Side-chain replacements in a minibinder against a MaoC-like domain-containing protein

The starting design is a 64-residue minibinder that meets its target, a MaoC-like domain-containing protein, with its first strand and second helix.

Target sequence: MTLDEFFCIGTTVKLGSHKFEADAIKAFARKYDPQIFHLDEEAARNSVLGGLCASGWHTAATWMKLNLETLMVTEGDWTGPGPLPEFGPSPGFKNLKWLKPVHAGETVTFTRTALGHRPMVSRPGWRLLSLRSEAFDSTGDKVLEFDSAVLVKVG

Starting binder sequence: SKKIFYHKFAGYELEIIYEDGEQEANAKNVKEVYKKLDKEDKAMLKMMMDSLLSEEDFKDIFGQ

Binder residues H7 to A10, on the strand and the following loop, lie against target residues K31 to P34. From the helix, binder D41 meets target K31 and Y32, while binder M44, M47, M48 and D50 cover a largely nonpolar target surface including F28, W57, M64 and F93. All structures and outcomes here come from computational prediction, and no binding was measured. Each step modifies the parent sequence, meaning the best design up to that point.

1. M44Q/M47F replaces two methionines of the second helix. M44 touches target F28, Y32 and W57, and M47 touches target W57, A60, M64 and F93. With this pair, the binder is predicted to grip the target far less well. The model cannot place it reliably. Added polarity at 44 or a rigid ring at 47 could be responsible, but their effects are not separated.

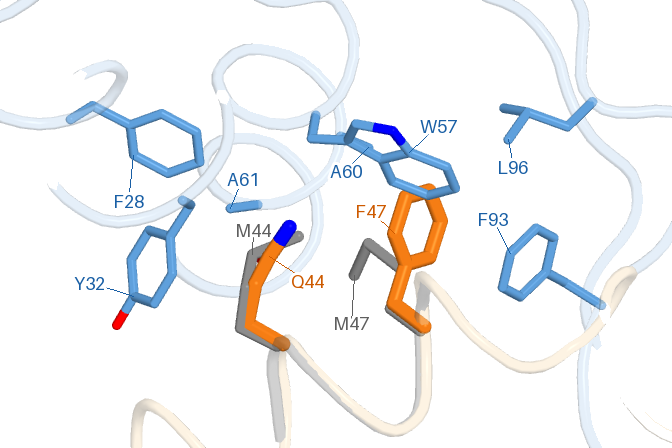
M44Q/M47F overlaid on the parent pose near target F28, Y32, W57 and F93, with old side chains gray, new ones orange and target residues blue. The close-ups each come from a single predicted structure, whose polar contacts are dashed; the description keeps to bonds found in a majority of the models.

2. F9N changes the first-strand phenylalanine that rests against target Y32. The variant is predicted to engage the target far more weakly than the parent sequence. No dependable pose emerges, plausibly because a small amide cannot reproduce the contact between aromatic rings.

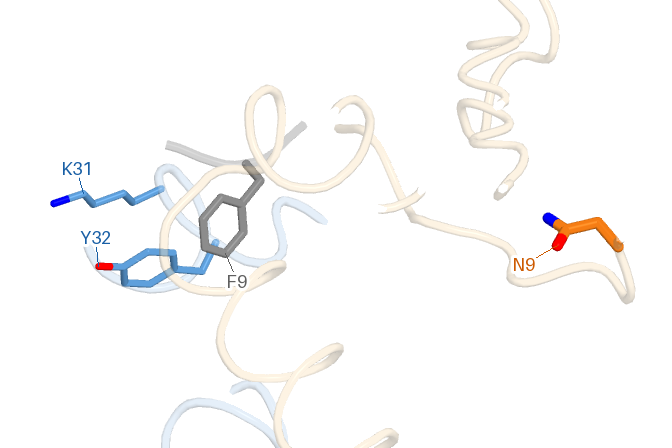
F9N overlaid on the parent pose beside target K31 and Y32.

3. F9L substitutes leucine for the same ring beside target Y32. The prediction classes this replacement as strongly affinity-reducing. Placement is again uncertain, suggesting that hydrophobicity alone is insufficient and that the ring's size or flat face matters.

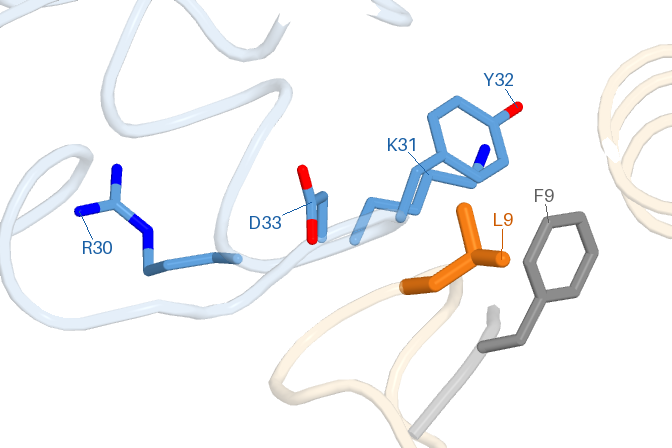
F9L overlaid on the parent pose beside target R30 to D33.

4. K8P replaces the first-strand lysine that contacts target P34. With proline installed, the design is expected to be a much poorer binder. It has no well-defined position on the target. Proline lacks an amide hydrogen and restricts the backbone, so it may distort the strand.

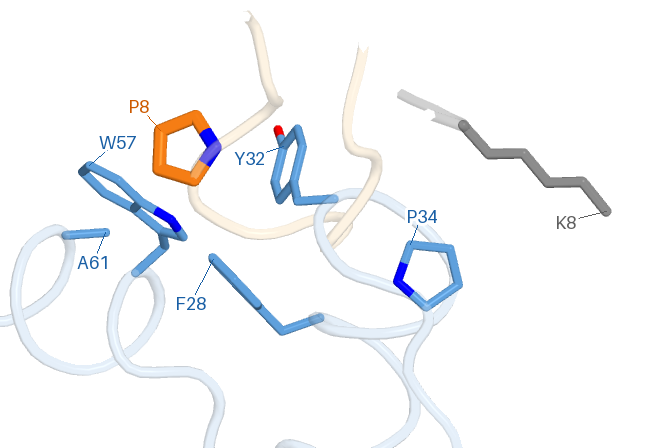
K8P overlaid on the parent pose near target Y32, P34 and W57.

5. D50Q alters the second-helix aspartate lying against target F93. With glutamine, the binder is predicted to grip better, and this becomes the parent sequence. Q50 touches the same phenylalanine, so the gain may reflect a longer side chain without negative charge suiting the aromatic surface.

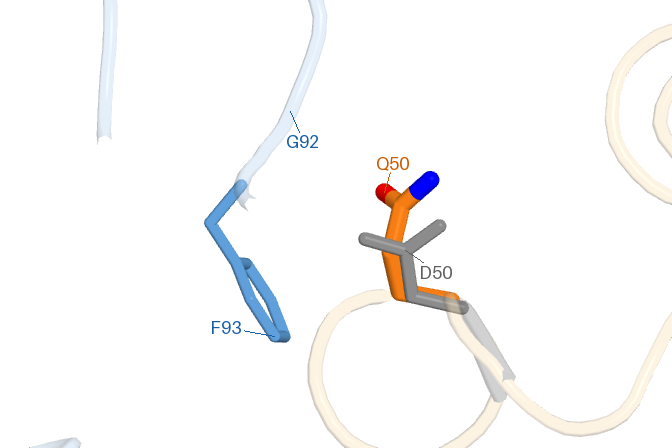
D50Q beside target G92 and F93.

6. S1G trims the binder's first residue, which has no persistent target contact. The variant is modelled to engage about as strongly as the parent sequence, which is retained. Glycine likewise makes no lasting contact, consistent with a terminus outside the interface.

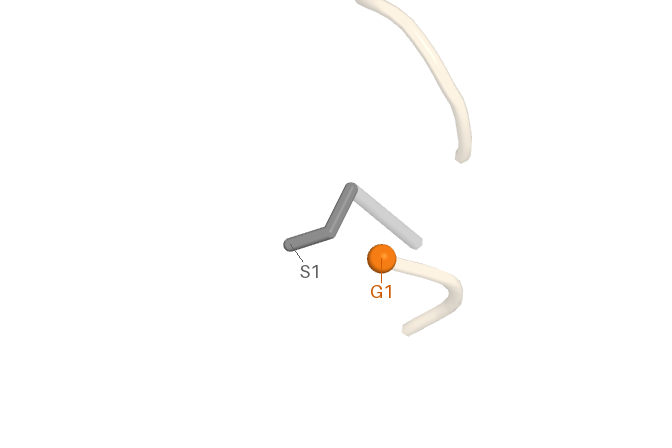
S1G, with no target residue near enough to show.

7. M44F/Q50W puts aromatic rings on the second helix, where M44 meets target F28, Y32 and W57 and Q50 meets target F93. The pair is predicted to be strongly affinity-reducing. F44 keeps target F28 and Y32 but exchanges W57 for A61. W50 lies along target P91, G92 and F93, hydrogen-bonding to the F93 backbone. These contacts do not explain the loss, although either bulky ring might fit poorly.

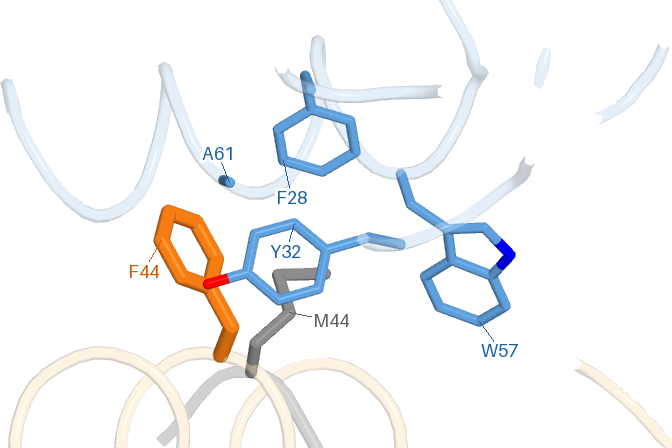
M44F among target F28, Y32, W57 and A61.

8. K46M replaces a second-helix lysine that makes no regular contact with the target. With methionine installed, the design is expected to be a roughly equivalent binder, and the parent sequence stands. M46 also stays clear, so its nonpolar surface presumably finds no partner.

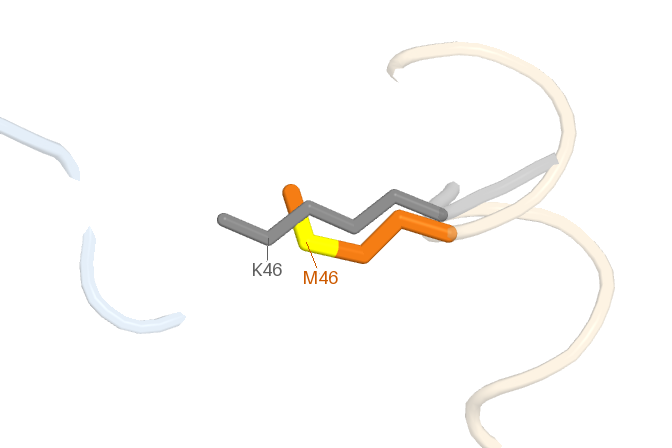
K46M, with no target residue within drawing range.

9. M44R changes only the methionine set among target F28, Y32 and W57. With arginine, the predicted grip is far weaker. No reliable complex is obtained, probably because a charged group is costly to bury among these rings.

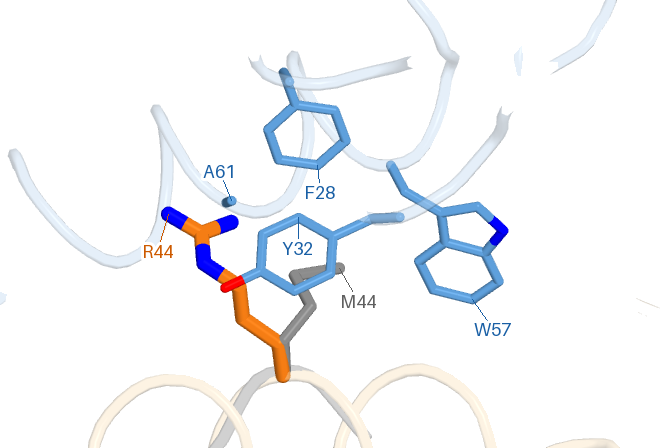
M44R overlaid on the parent pose among target F28, Y32, W57 and A61.

10. F9K places lysine where the strand's phenylalanine meets target Y32. The variant is computed to engage far less strongly than the parent sequence. Its pose is unresolved, as with asparagine and leucine, and loss of the ring is the simplest shared explanation.

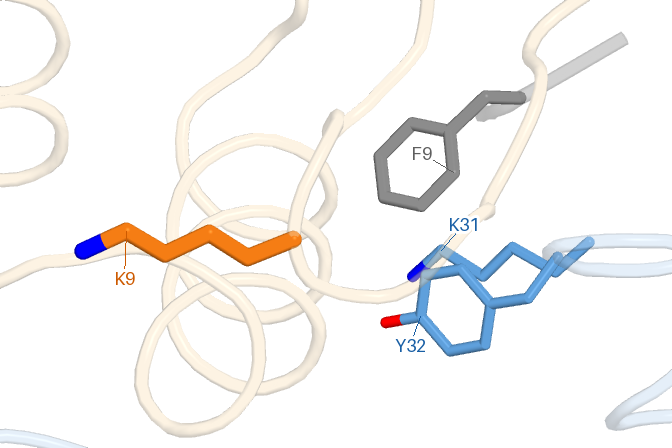
F9K overlaid on the parent pose beside target K31 and Y32.

11. Y18R/Q50K replaces a second-strand tyrosine without steady target contact and the glutamine against target F93. The pair is predicted to be affinity-enhancing and is carried forward. R18 remains outside the interface, whereas K50 touches target M64, G92 and F93, hydrogen-bonds to the target S90 backbone and forms a backbone-to-backbone hydrogen bond with F93. Binder M44 and M47 lose target W57, while M44 gains A61 and binder L52 gains W57. Lysine's reach toward the target loop is a plausible cause, though neither replacement is tested alone.

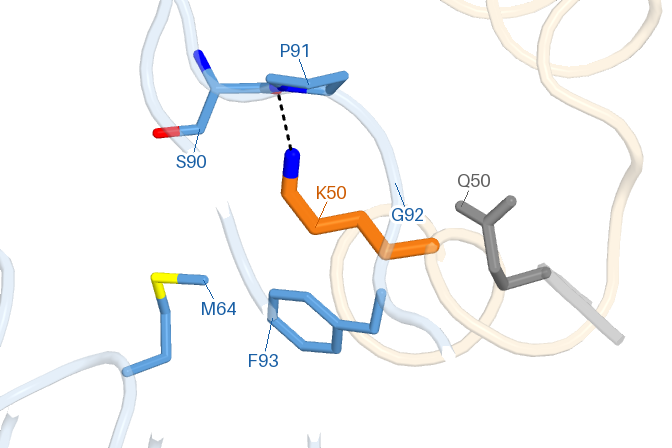
Q50K beside target M64 and S90 to F93.

12. S51N alters a second-helix serine that, in the current parent sequence, touches target L96. With asparagine installed, the design is predicted to be an inferior binder. N51 holds no stable contact. Binder M47 regains target W57, but binder K8, M44 and K50 lose target P34, A61 and M64, respectively. A larger polar group may be unwelcome on this nonpolar surface.

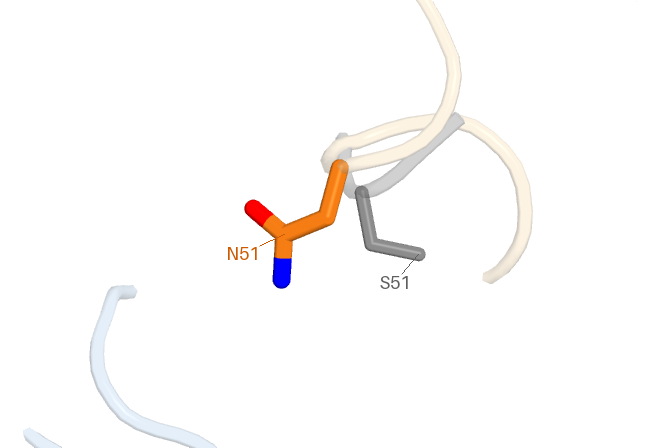
S51N, with the parent binder overlaid on the new pose and no target residue near enough to show.

13. D60K reverses a charge in the binder's third helix, at a position without sustained target contact. With lysine, the binder is modelled to grip less well. K60 also remains apart, and binder M44 and M47 regain target W57. The contacts leave this decline unexplained.

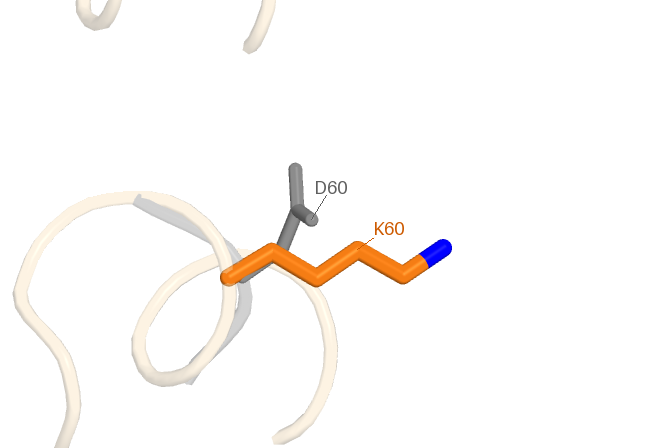
D60K, with the parent binder overlaid on the new pose and no target residue within range.

14. S51F substitutes phenylalanine for the serine beside target L96. The variant is predicted to engage more strongly and becomes the parent sequence. F51 nestles among target W57, A60, F93, L96 and F146. Binder E55 gains target P91, while binder K50 loses target M64 and G92. The ring probably fills a hydrophobic pocket that serine leaves largely empty and asparagine suits poorly.

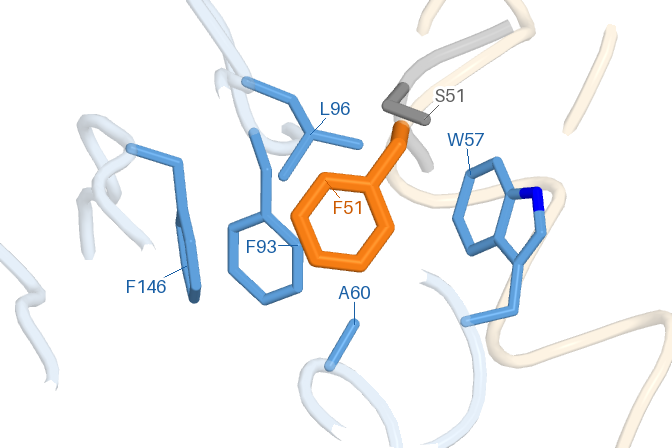
S51F among target W57, A60, F93, L96 and F146.

15. H7Q/L52E replaces the strand histidine, which hydrogen-bonds to the target Y32 backbone and touches D33, and the helix leucine against target W57. The prediction classes the pair as strongly affinity-reducing. Q7 only grazes target Y32, D33 and W57. E52 still meets W57, but binder F51 loses target A60. The lost hydrogen bond, the charge beside tryptophan, or both may be responsible.

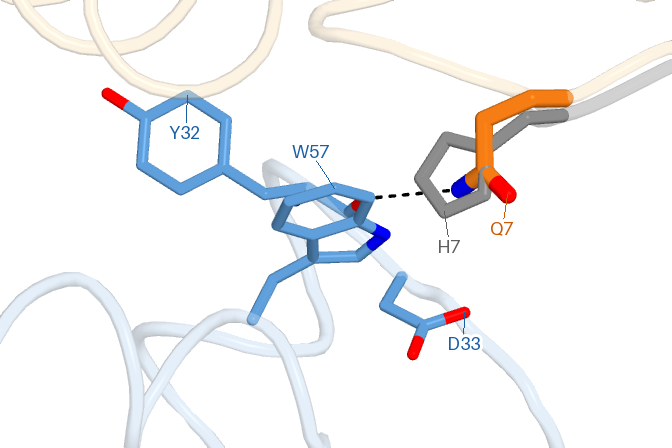
H7Q near target Y32, D33 and W57.

16. D38K/D41N replaces two binder aspartates. D38, in a loop, has no consistent target contact, while D41 forms a salt bridge with target K31 and both touches and hydrogen-bonds to Y32. With these replacements, the design is expected to be a far poorer binder. It cannot be positioned with confidence. Removing the salt bridge is a likely cause, although D38K may contribute.

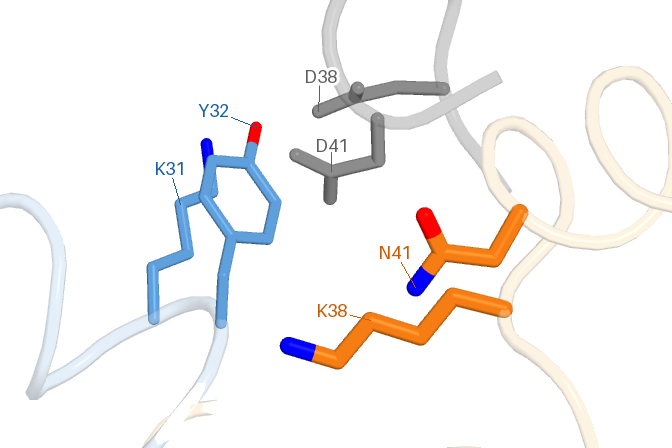
D38K/D41N overlaid on the parent pose near target K31 and Y32.

17. H7R/D41W enlarges the histidine beside target Y32 and D33 and the aspartate paired with target K31. With this pair, the predicted grip is far weaker. No trustworthy pose results. Tryptophan cannot form the salt bridge and arginine may not reproduce the histidine's geometry, but neither effect is isolated.

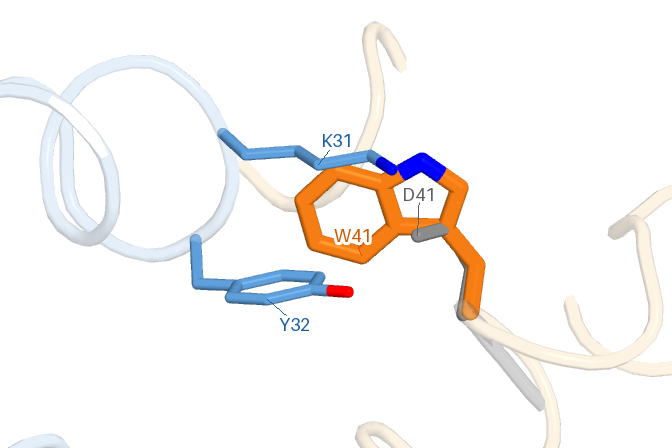
D41W overlaid on the parent pose beside target K31 and Y32.

The best design overall comes from step 14 and carries Y18R/D50K/S51F relative to the start. It is predicted to bind far better than the starting design, with a confidently modelled interface that also includes a salt bridge between binder E40 and target K31.

Final binder sequence: SKKIFYHKFAGYELEIIREDGEQEANAKNVKEVYKKLDKEDKAMLKMMMKFLLSEEDFKDIFGQ

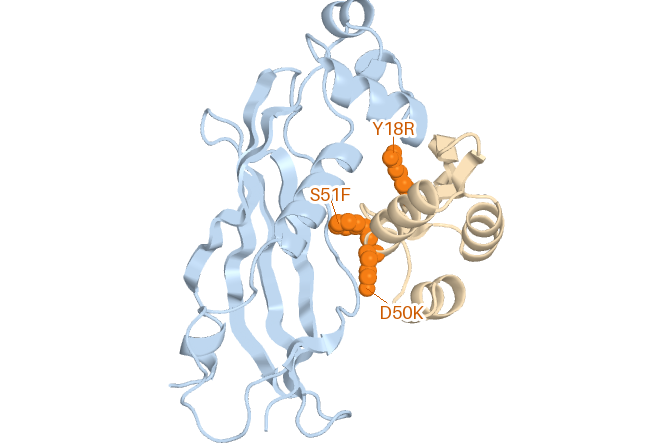
The final complex, with the target pale blue, the binder pale orange and side chains differing from the start as orange spheres.

Around target K31 to P34, the predictions favor phenylalanine at binder position 9 against Y32 and an undistorted neighboring strand. They also support keeping binder H7 and D41 as polar partners, although these are changed only in pairs. On the target's hydrophobic face, they favor flexible, nonpolar methionine at 44, alongside the retained M47, M48 and L52, and an aromatic ring at 51 between target W57, F93, L96 and F146. Position 50 appears to suit a long polar side chain, with lysine reaching the backbone of the target's S90 to F93 loop.

The predictions argue against proline at binder position 8, losing the ring at 9, arginine at 44 and asparagine at 51. Positions 1 and 46 tolerate the replacements tried, but the predicted cost of D60K shows that a residue without target contacts is not necessarily free to change.